The target is a bacterial toxin from Pseudomonadota, or possibly one domain of it. Its binding site spanned a helical surface of acidic, aromatic and aliphatic side chains, together with a strand near the N-terminus.

Target sequence: MKKLSLRITKVADQDLDDLYTEGFTTWGEAQADRYYDGLLERFERICEHPKMYPAVDDIREGYRRSVYEKHAIYYVVEGEAVEIRAVVKYQDVGSRL

Starting design, a 93-residue minibinder: SEQLARETAALTRELMTLYRKSNFYKRLVERGVPFDAAKVQRDLTAEFERAKATFEEVFARLEDEQARRDLLATFERAERALQEFIRLVAENS

In silico complex, binder last:
Amino acid sequence: MKKLSLRITKVADQDLDDLYTEGFTTWGEAQADRYYDGLLERFERICEHPKMYPAVDDIREGYRRSVYEKHAIYYVVEGEAVEIRAVVKYQDVGSRL
Amino acid sequence: SEQLARETAALTRELMTLYRKSNFYKRLVERGVPFDAAKVQRDLTAEFERAKATFEEVFARLEDEQARRDLLATFERAERALQEFIRLVAENS
């Protein structure tokens, strides 16, 4: 199956940096690396099936959201690419929106 | 000094970013996720060379043995991760 290419915005790159640093500081390198590997597996899944996860146009037009554990991955599909736009902590309620 | 501590902290953050990016893209190669590998390699290599120059200057000025061990370990970790990414890209080209 053809995978779309992956692109990551500067904002999302900063989100990944913050996420890893917090995990490293809180639980140590092994746990941070494990969580990060799972997140990368999810990015691969998104590139394989870019429309599998729900559209969230009510949040921002053209965006889709994939929830992995404690984080929401916001992305768009642009031609033959998936662009990761944000990776933020996920909550059951929208208090942070 | 306070300035040296700030420089050491900034360098540490930069090296950790290099470590994470190198590992991230290495895993993408392993998983067969397409991306512009040549561009990523050029960008990461340029970032590393700048960090290496800063590392040499900061490391030479650090006197605290624990700080020196921590910074060296961080530098070596980033270097190894980048080298592994470059190797994997070459193997899959």
């Amino acid at each position: 199956m053809k995978k779309l290419s992956l692109r990551i915005t500067k904002v999302a790159d900063q989100d990944l940096d913050d996420l890893y640093t917090e995990g490293f500081t809180t639980w140590g390198e092994a746990q941070a690396d494990r969580y990060y590997d799972g997140l990368l597996e999810r990015f691969e899944r998104i590139c394989e099936h870019p429309k599998m996860y729900p559209a969230v146009d009510d949040i921002r037009e053209g965006y889709r959201r994939s929830v992995y554990e404690k984080h929401a991955i916001y992305y768009v599909v642009e031609g033959e690419a998936v662009e990761i736009r944000a990776v933020v902590k996920y909550q059951d309620v929208g208090s942070r929106l | 000094s306070e300035q040296l501590a700030r420089e050491t902290a900034a360098l540490t953050r930069e090296l950790m970013t290099l470590y994470r990016k190198s590992n991230f893209y290495k895993r993408l190669v392993e998983r067969g996720v397409p991306f512009d590998a040549a561009k990523v390699q050029r960008d990461l290599t340029a970032e590393f060379e700048r960090a290496k120059a800063t590392f040499e200057e900061v490391f030479a000025r650090l006197e605290d043995e624990q700080a020196r061990r921590d910074l060296l370990a961080t530098f070596e970790r980033a270097e190894r991760a980048l080298q592994e990414f470059i190797r994997l890209v070459a193997e899959n080209s």

The starting binder met the target mainly through helix 1. Its Arg20, Lys21, Arg27 and Arg31 formed salt bridges with target Asp17, Asp13, Asp37 and Glu44, respectively, while its Phe24 lay against target Leu6, Ile8, Tyr36, Leu40 and Phe43. In the following loop, binder Pro34 shared a backbone hydrogen bond with target Leu6.

All structures and binding effects described here were computed, not measured. Each round applied mutations to the template, meaning the best design up to that point.

## Round 1: T17Y and V33Y

T17Y in helix 1 and V33Y in the following loop were together predicted to weaken binding greatly. Binder Thr17 had hydrogen-bonded to target Asp17, and binder Val33 had rested against target Glu44. Two bulky rings may have been hard to fit in place of these small side chains, but the variant could not be placed reliably on the target, so this remained a guess. The starting design stayed as the template.

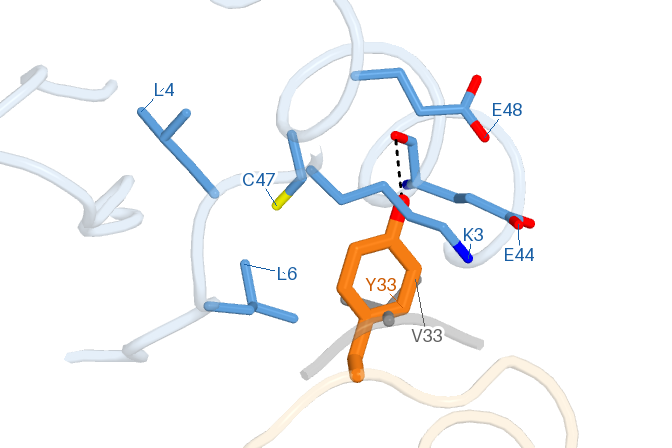
Binder mutation V33Y, with the old side chain in gray, the new one in orange, and target residues including Leu6, Glu44 and Cys47 in blue. Only one of the repeated predictions is pictured each time, with dashes for its possible hydrogen bonds; the text follows the consensus of the predictions, so the two can differ.

## Round 2: E47R

With E47R in helix 2, the binder was predicted to bind more tightly. Its Glu47 had made no consistent contact, whereas Arg47 formed a salt bridge with target Asp17. Reversing a negative charge beside an acidic patch probably accounted for the gain. Neighbouring contacts also rearranged: target Asp17 gained binder Lys21 as a partner and lost binder Thr17 and Arg20, the latter turning to target Asp33. E47R was carried forward.

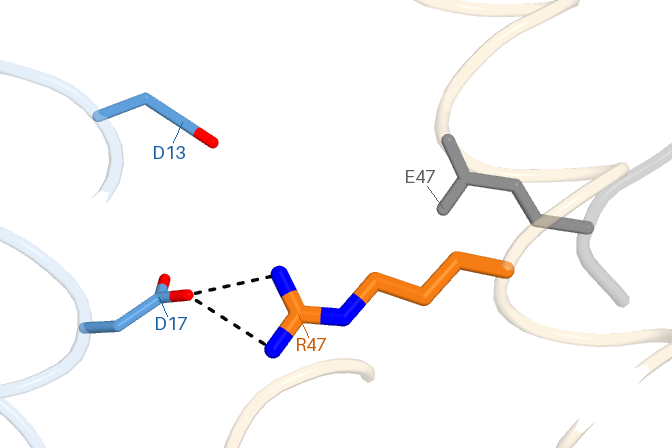
Binder mutation E47R beside target Asp13 and Asp17.

## Round 3: R20L and G32D

Combining R20L in helix 1 with G32D in the loop made predicted binding much weaker. Binder Leu20 still lay against target Tyr20 and Tyr36 but could not keep the salt bridge to target Asp33. Binder residue 32 only grazed target Lys3, before and after. Aspartate may have strained a loop suited to glycine or added unwelcome negative charge, though its effect could not be separated from that of the leucine. Neither mutation was kept.

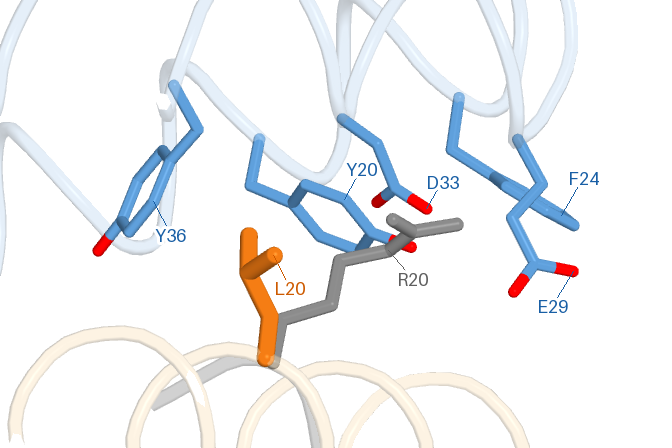
Binder mutation R20L among target residues including Tyr20, Asp33 and Tyr36.

## Round 4: M16V and R27N

The helix 1 pair M16V and R27N was predicted to weaken binding sharply and was dropped. In the template, binder Met16 touched target Phe24, while binder Arg27 paired with target Asp37 and lay along target Leu40. Both replacements are shorter and less favorable in a helix, and asparagine has no charge. These were plausible costs, but there was no dependable model of the complex to confirm them.

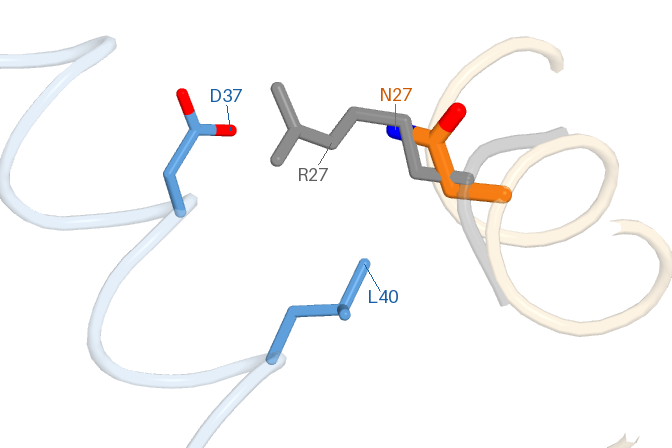
Binder mutation R27N with target Asp37 and Leu40.

## Round 5: K21L

On its own, K21L in helix 1 left predicted binding far weaker. Binder Lys21 had bridged target Asp13 and Asp17, whereas leucine only brushed Asp13. Binder Arg47 also lost its salt bridge to target Asp17, which returned to binder Thr17 and Arg20. The lysine therefore appeared both to complement the acidic patch and to organize the contacts around it. The template retained it.

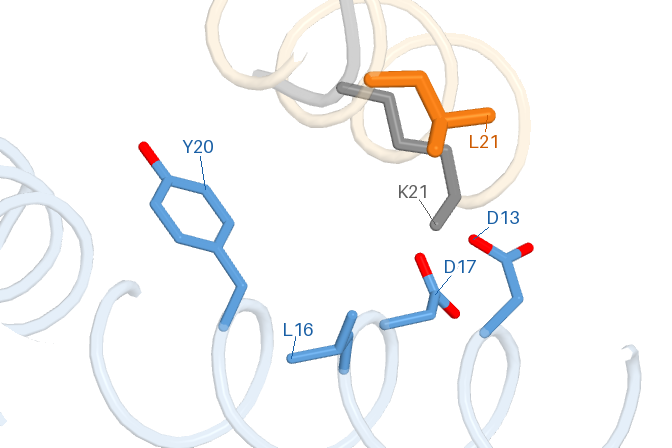
Binder mutation K21L near target Asp13, Leu16, Asp17 and Tyr20.

## Round 6: R20F and R27K

R20F and R27K, both in helix 1, were predicted to strengthen binding. Binder Phe20 gave up the salt bridge to target Asp33 but stayed against target Tyr20 and Tyr36, where an aromatic ring may have packed better. Binder Lys27 preserved the arginine's salt bridge with target Asp37 and its contact with target Leu40. The gain belonged to the pair, and both mutations entered the template.

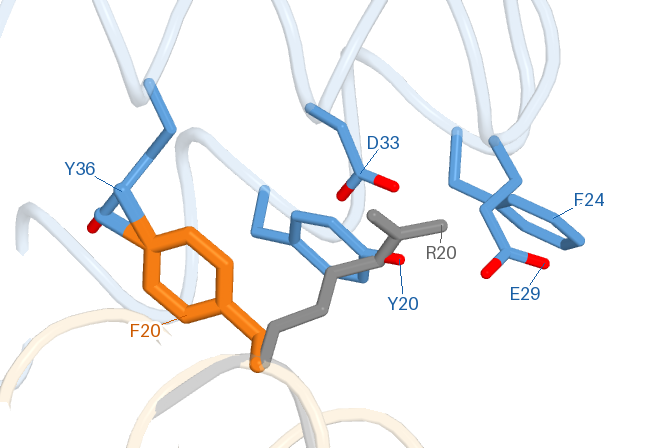
Binder mutation R20F with target residues including Tyr20, Asp33 and Tyr36.

## Round 7: F59H

F59H in helix 2 left predicted binding about the same. Neither phenylalanine nor histidine made a lasting contact with the target, consistent with a position outside the interface. The template kept Phe59.

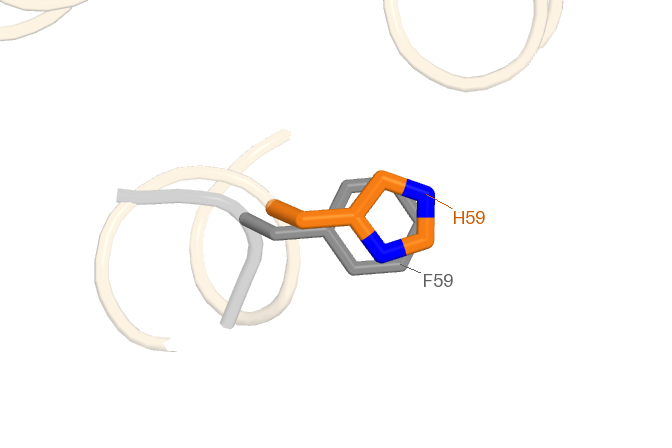
Binder mutation F59H, with no target residue near enough to be drawn.

## Round 8: K27W and R31N

A variant carrying K27W and R31N in helix 1 was predicted to bind much more weakly. Binder Lys27 had paired with target Asp37, while binder Arg31 had bridged target Glu41 and Glu44 and hydrogen-bonded to the backbone of target Lys3. Removing two positive charges opposite these acids was a likely cause, although the variant's position on the target was uncertain. Both mutations were set aside.

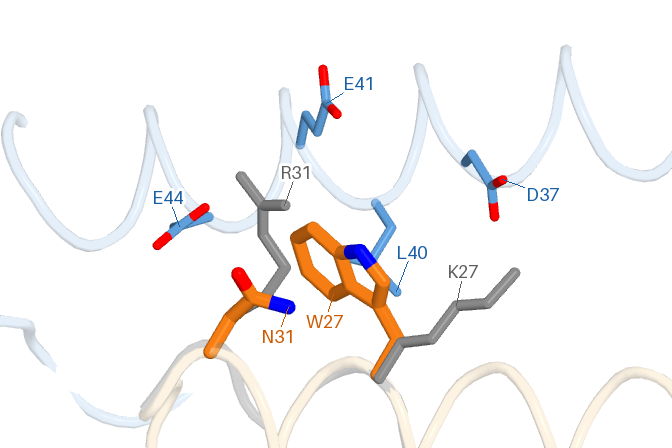
Binder mutations R31N and K27W, overlaid on the template's pose, with target Asp37, Leu40, Glu41 and Glu44.

## Round 9: F20Y and R31G

Predicted binding was weaker with F20Y and R31G in helix 1. The binder sat differently, with its new Tyr20 hydrogen-bonding to target Asp13 and touching target Leu16, Asp17 and Tyr36. Binder Gly31 kept none of the arginine's contacts, and glycine may also have loosened the helix. The tyrosine's new contacts apparently fell short of offsetting the losses, and the template was unchanged.

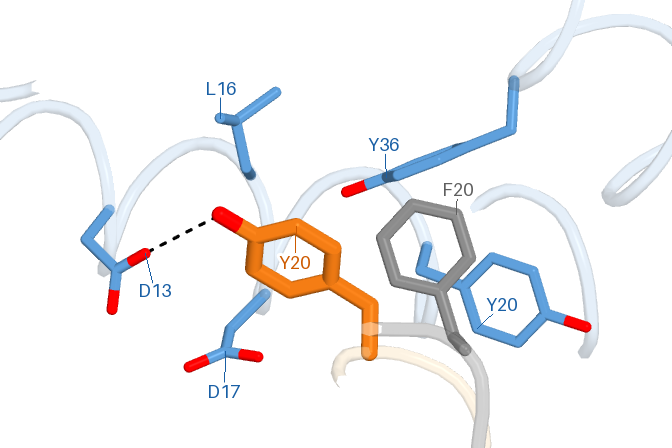
Binder mutation F20Y with target Asp13, Leu16, Asp17, Tyr20 and Tyr36.

## Round 10: Y19F and F24Y

Y19F and F24Y in helix 1 were predicted to weaken binding greatly and were not kept. The contacts did little to explain this. Binder residue 19 still skimmed target Glu29, binder residue 24 still met target Leu40 and Phe43, and binder Phe20 even gained contact with target Asp33. One possibility was a penalty for burying the new hydroxyl in a hydrophobic patch, but losing the hydroxyl of binder Tyr19 could also have mattered.

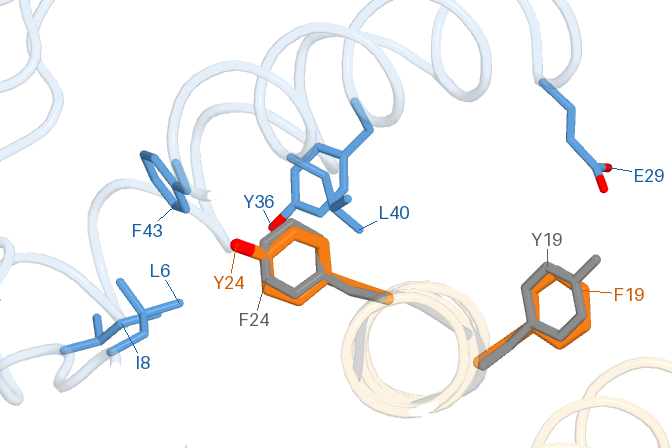
Binder mutations F24Y and Y19F with target Leu6, Ile8, Glu29, Tyr36, Leu40 and Phe43.

## Round 11: K21I and F35W

With K21I in helix 1 and F35W in the loop, the binder was predicted to bind far more weakly. No trustworthy arrangement of the complex emerged. Isoleucine could not replace the lysine's salt bridges to target Asp13 and Asp17, so the result echoed K21L. Binder Phe35 had made only glancing contact with target Leu6, and the effect of enlarging it remained unknown. Neither mutation was adopted.

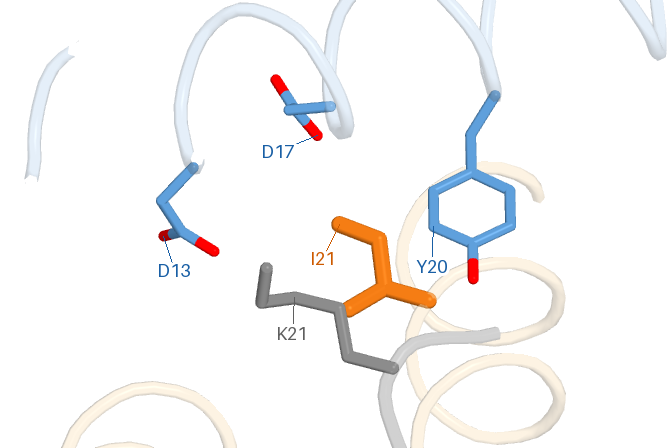
Binder mutation K21I beside target Asp13, Asp17 and Tyr20.

## Round 12: R31F

R31F, at the end of helix 1, made predicted binding much weaker by itself. The binder shifted on the target, and its Phe31 found no stable partner. A phenyl ring offers neither the charge that had engaged target Glu41 and Glu44 nor a hydrogen-bond donor for the backbone of target Lys3. Those interactions probably helped to fix the binder's orientation. Arg31 stayed in the template.

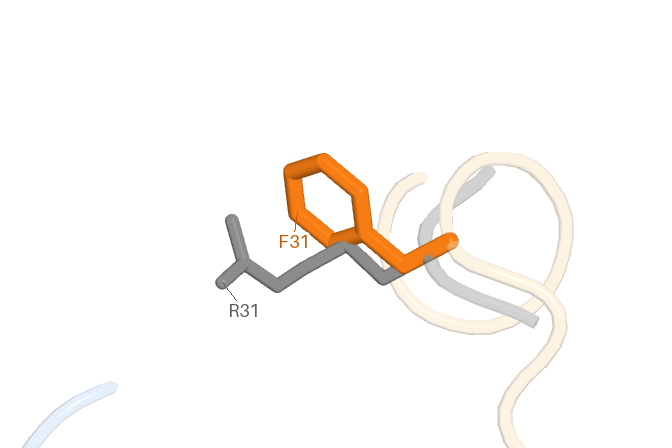
Binder mutation R31F, with the template superimposed on the variant's pose and no target residue close enough to show.

## Round 13: E14Q and R31A

E14Q and R31A in helix 1 were predicted to weaken binding severely. Binder residue 14 had no regular contact with the target in either form. Binder Ala31 lost the arginine's salt bridges and hydrogen bond, and the pose changed again. That loss seemed the likelier cause, though E14Q was not tested alone. The template stood.

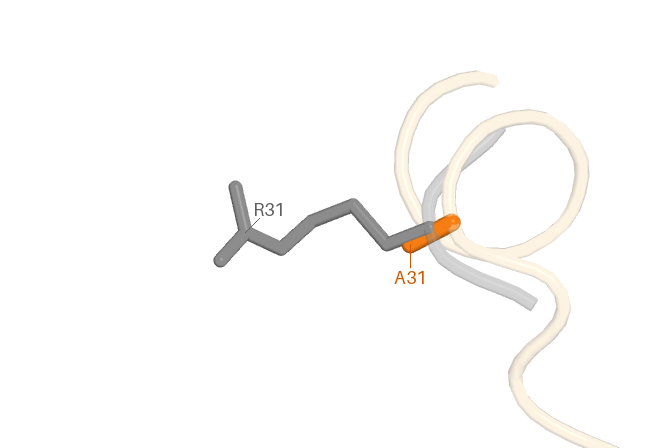
Binder mutation R31A, with the template laid over the variant's pose and no target residue within drawing range.

## Round 14: F24W and R31Q

After F24W and R31Q in helix 1, predicted binding was far weaker. Binder Phe24 had rested on target Leu40 and Phe43, but in the altered pose Trp24 lay against target Tyr20, Thr21 and Phe24. Binder Gln31, polar but uncharged, held no persistent contact. The indole may have been too large for the original patch, or losing the arginine may have let the binder move. Both mutations were discarded.

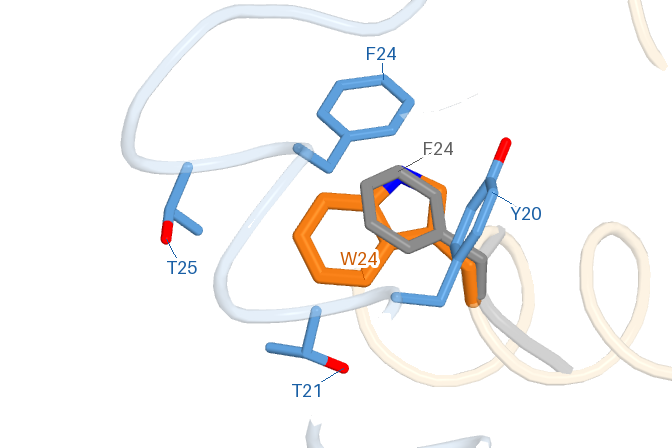
Binder mutation F24W, with the template aligned to the variant's pose, beside target Tyr20, Thr21, Phe24 and Thr25.

## Round 15: T17N and F20M

The variant with T17N and F20M in helix 1 was predicted to bind more tightly. Binder Asn17 kept the threonine's contact with target Asp17 and added a hydrogen bond to target Thr21, while binder Met20 remained against target Tyr20 and Tyr36. Nearby, binder Arg13 now touched target Thr21, and binder Lys21 gained a hydrogen bond to the backbone of target Asp13. A longer polar side chain and a flexible hydrophobic one may together have let the helix seat better. Both joined the template.

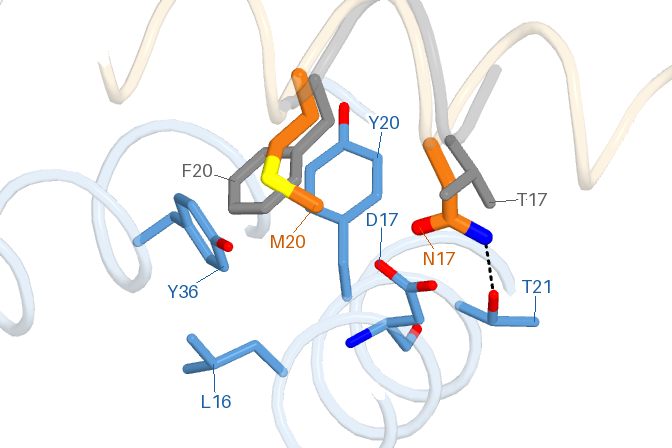
Binder mutations F20M and T17N with target Leu16, Asp17, Tyr20, Thr21 and Tyr36.

## Round 16: M20R and R31A

M20R and R31A in helix 1 left predicted binding essentially unchanged. Binder Ala31 lost the links to target Lys3 and Glu44, and the pose shifted. Binder Arg20 kept the methionine's contacts with target Tyr20 and Tyr36 and added others on the target: salt bridges to Asp13 and Asp17, packing against Leu16 and Asp17, and hydrogen bonds to Tyr36 and the Asp13 backbone. These may have compensated for the loss, but the variant did not replace the template.

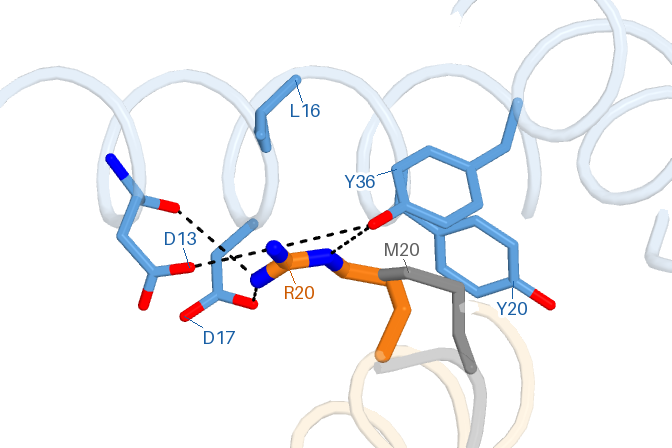
Binder mutation M20R with target Asp13, Leu16, Asp17, Tyr20 and Tyr36.

## The resulting design

The best design came from round 15 and carried T17N, R20M, R27K and E47R relative to the start. It was predicted to bind far more tightly than the starting design, with a confidently modelled interface.

Final sequence: SEQLARETAALTRELMNLYMKSNFYKKLVERGVPFDAAKVQRDLTARFERAKATFEEVFARLEDEQARRDLLATFERAERALQEFIRLVAENS

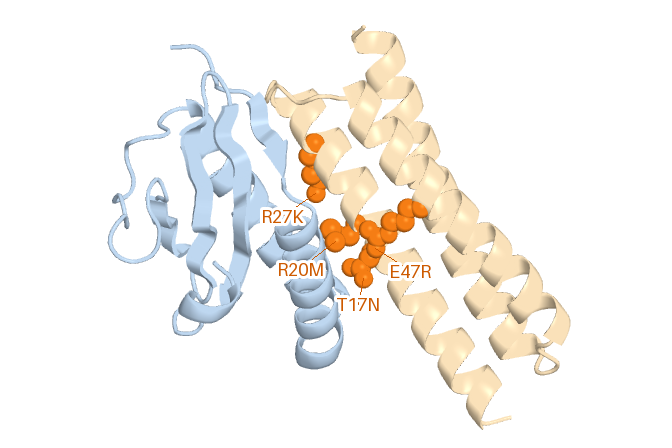
The whole final complex, with the target in pale blue, the binder in pale orange and side chains that differ from the start as orange spheres.

The predictions favored a binder that lined up positive charges with the target's acids. Binder Lys21 faced target Asp13 and Asp17, while binder Arg47, Lys27, Arg31 and Arg77 met target Asp17, Asp37, Glu44 and Glu29, respectively. Single mutations supported Lys21, Arg31 and Arg47 most directly.

Between these charges, the favored design used hydrophobic packing. Binder Phe24 covered target Ile8, Tyr36, Leu40 and Phe43, binder Met16 met target Phe24, and binder Leu28, Val33 and Pro34 engaged the target strand around Leu6. At binder position 20, opposite target Tyr20 and Tyr36, methionine did best in combination with a hydrogen-bonding asparagine at 17, although that position was never varied alone.

The predictions argued against an aliphatic residue at binder position 21 and against replacing Arg31, whose loss was tolerated only alongside Arg20 in a different pose. More tentatively, because the evidence came from paired mutations, they disfavored enlarging binder Phe24, shortening the side chains at 16 and 27, and adding bulk or negative charge to the loop after helix 1.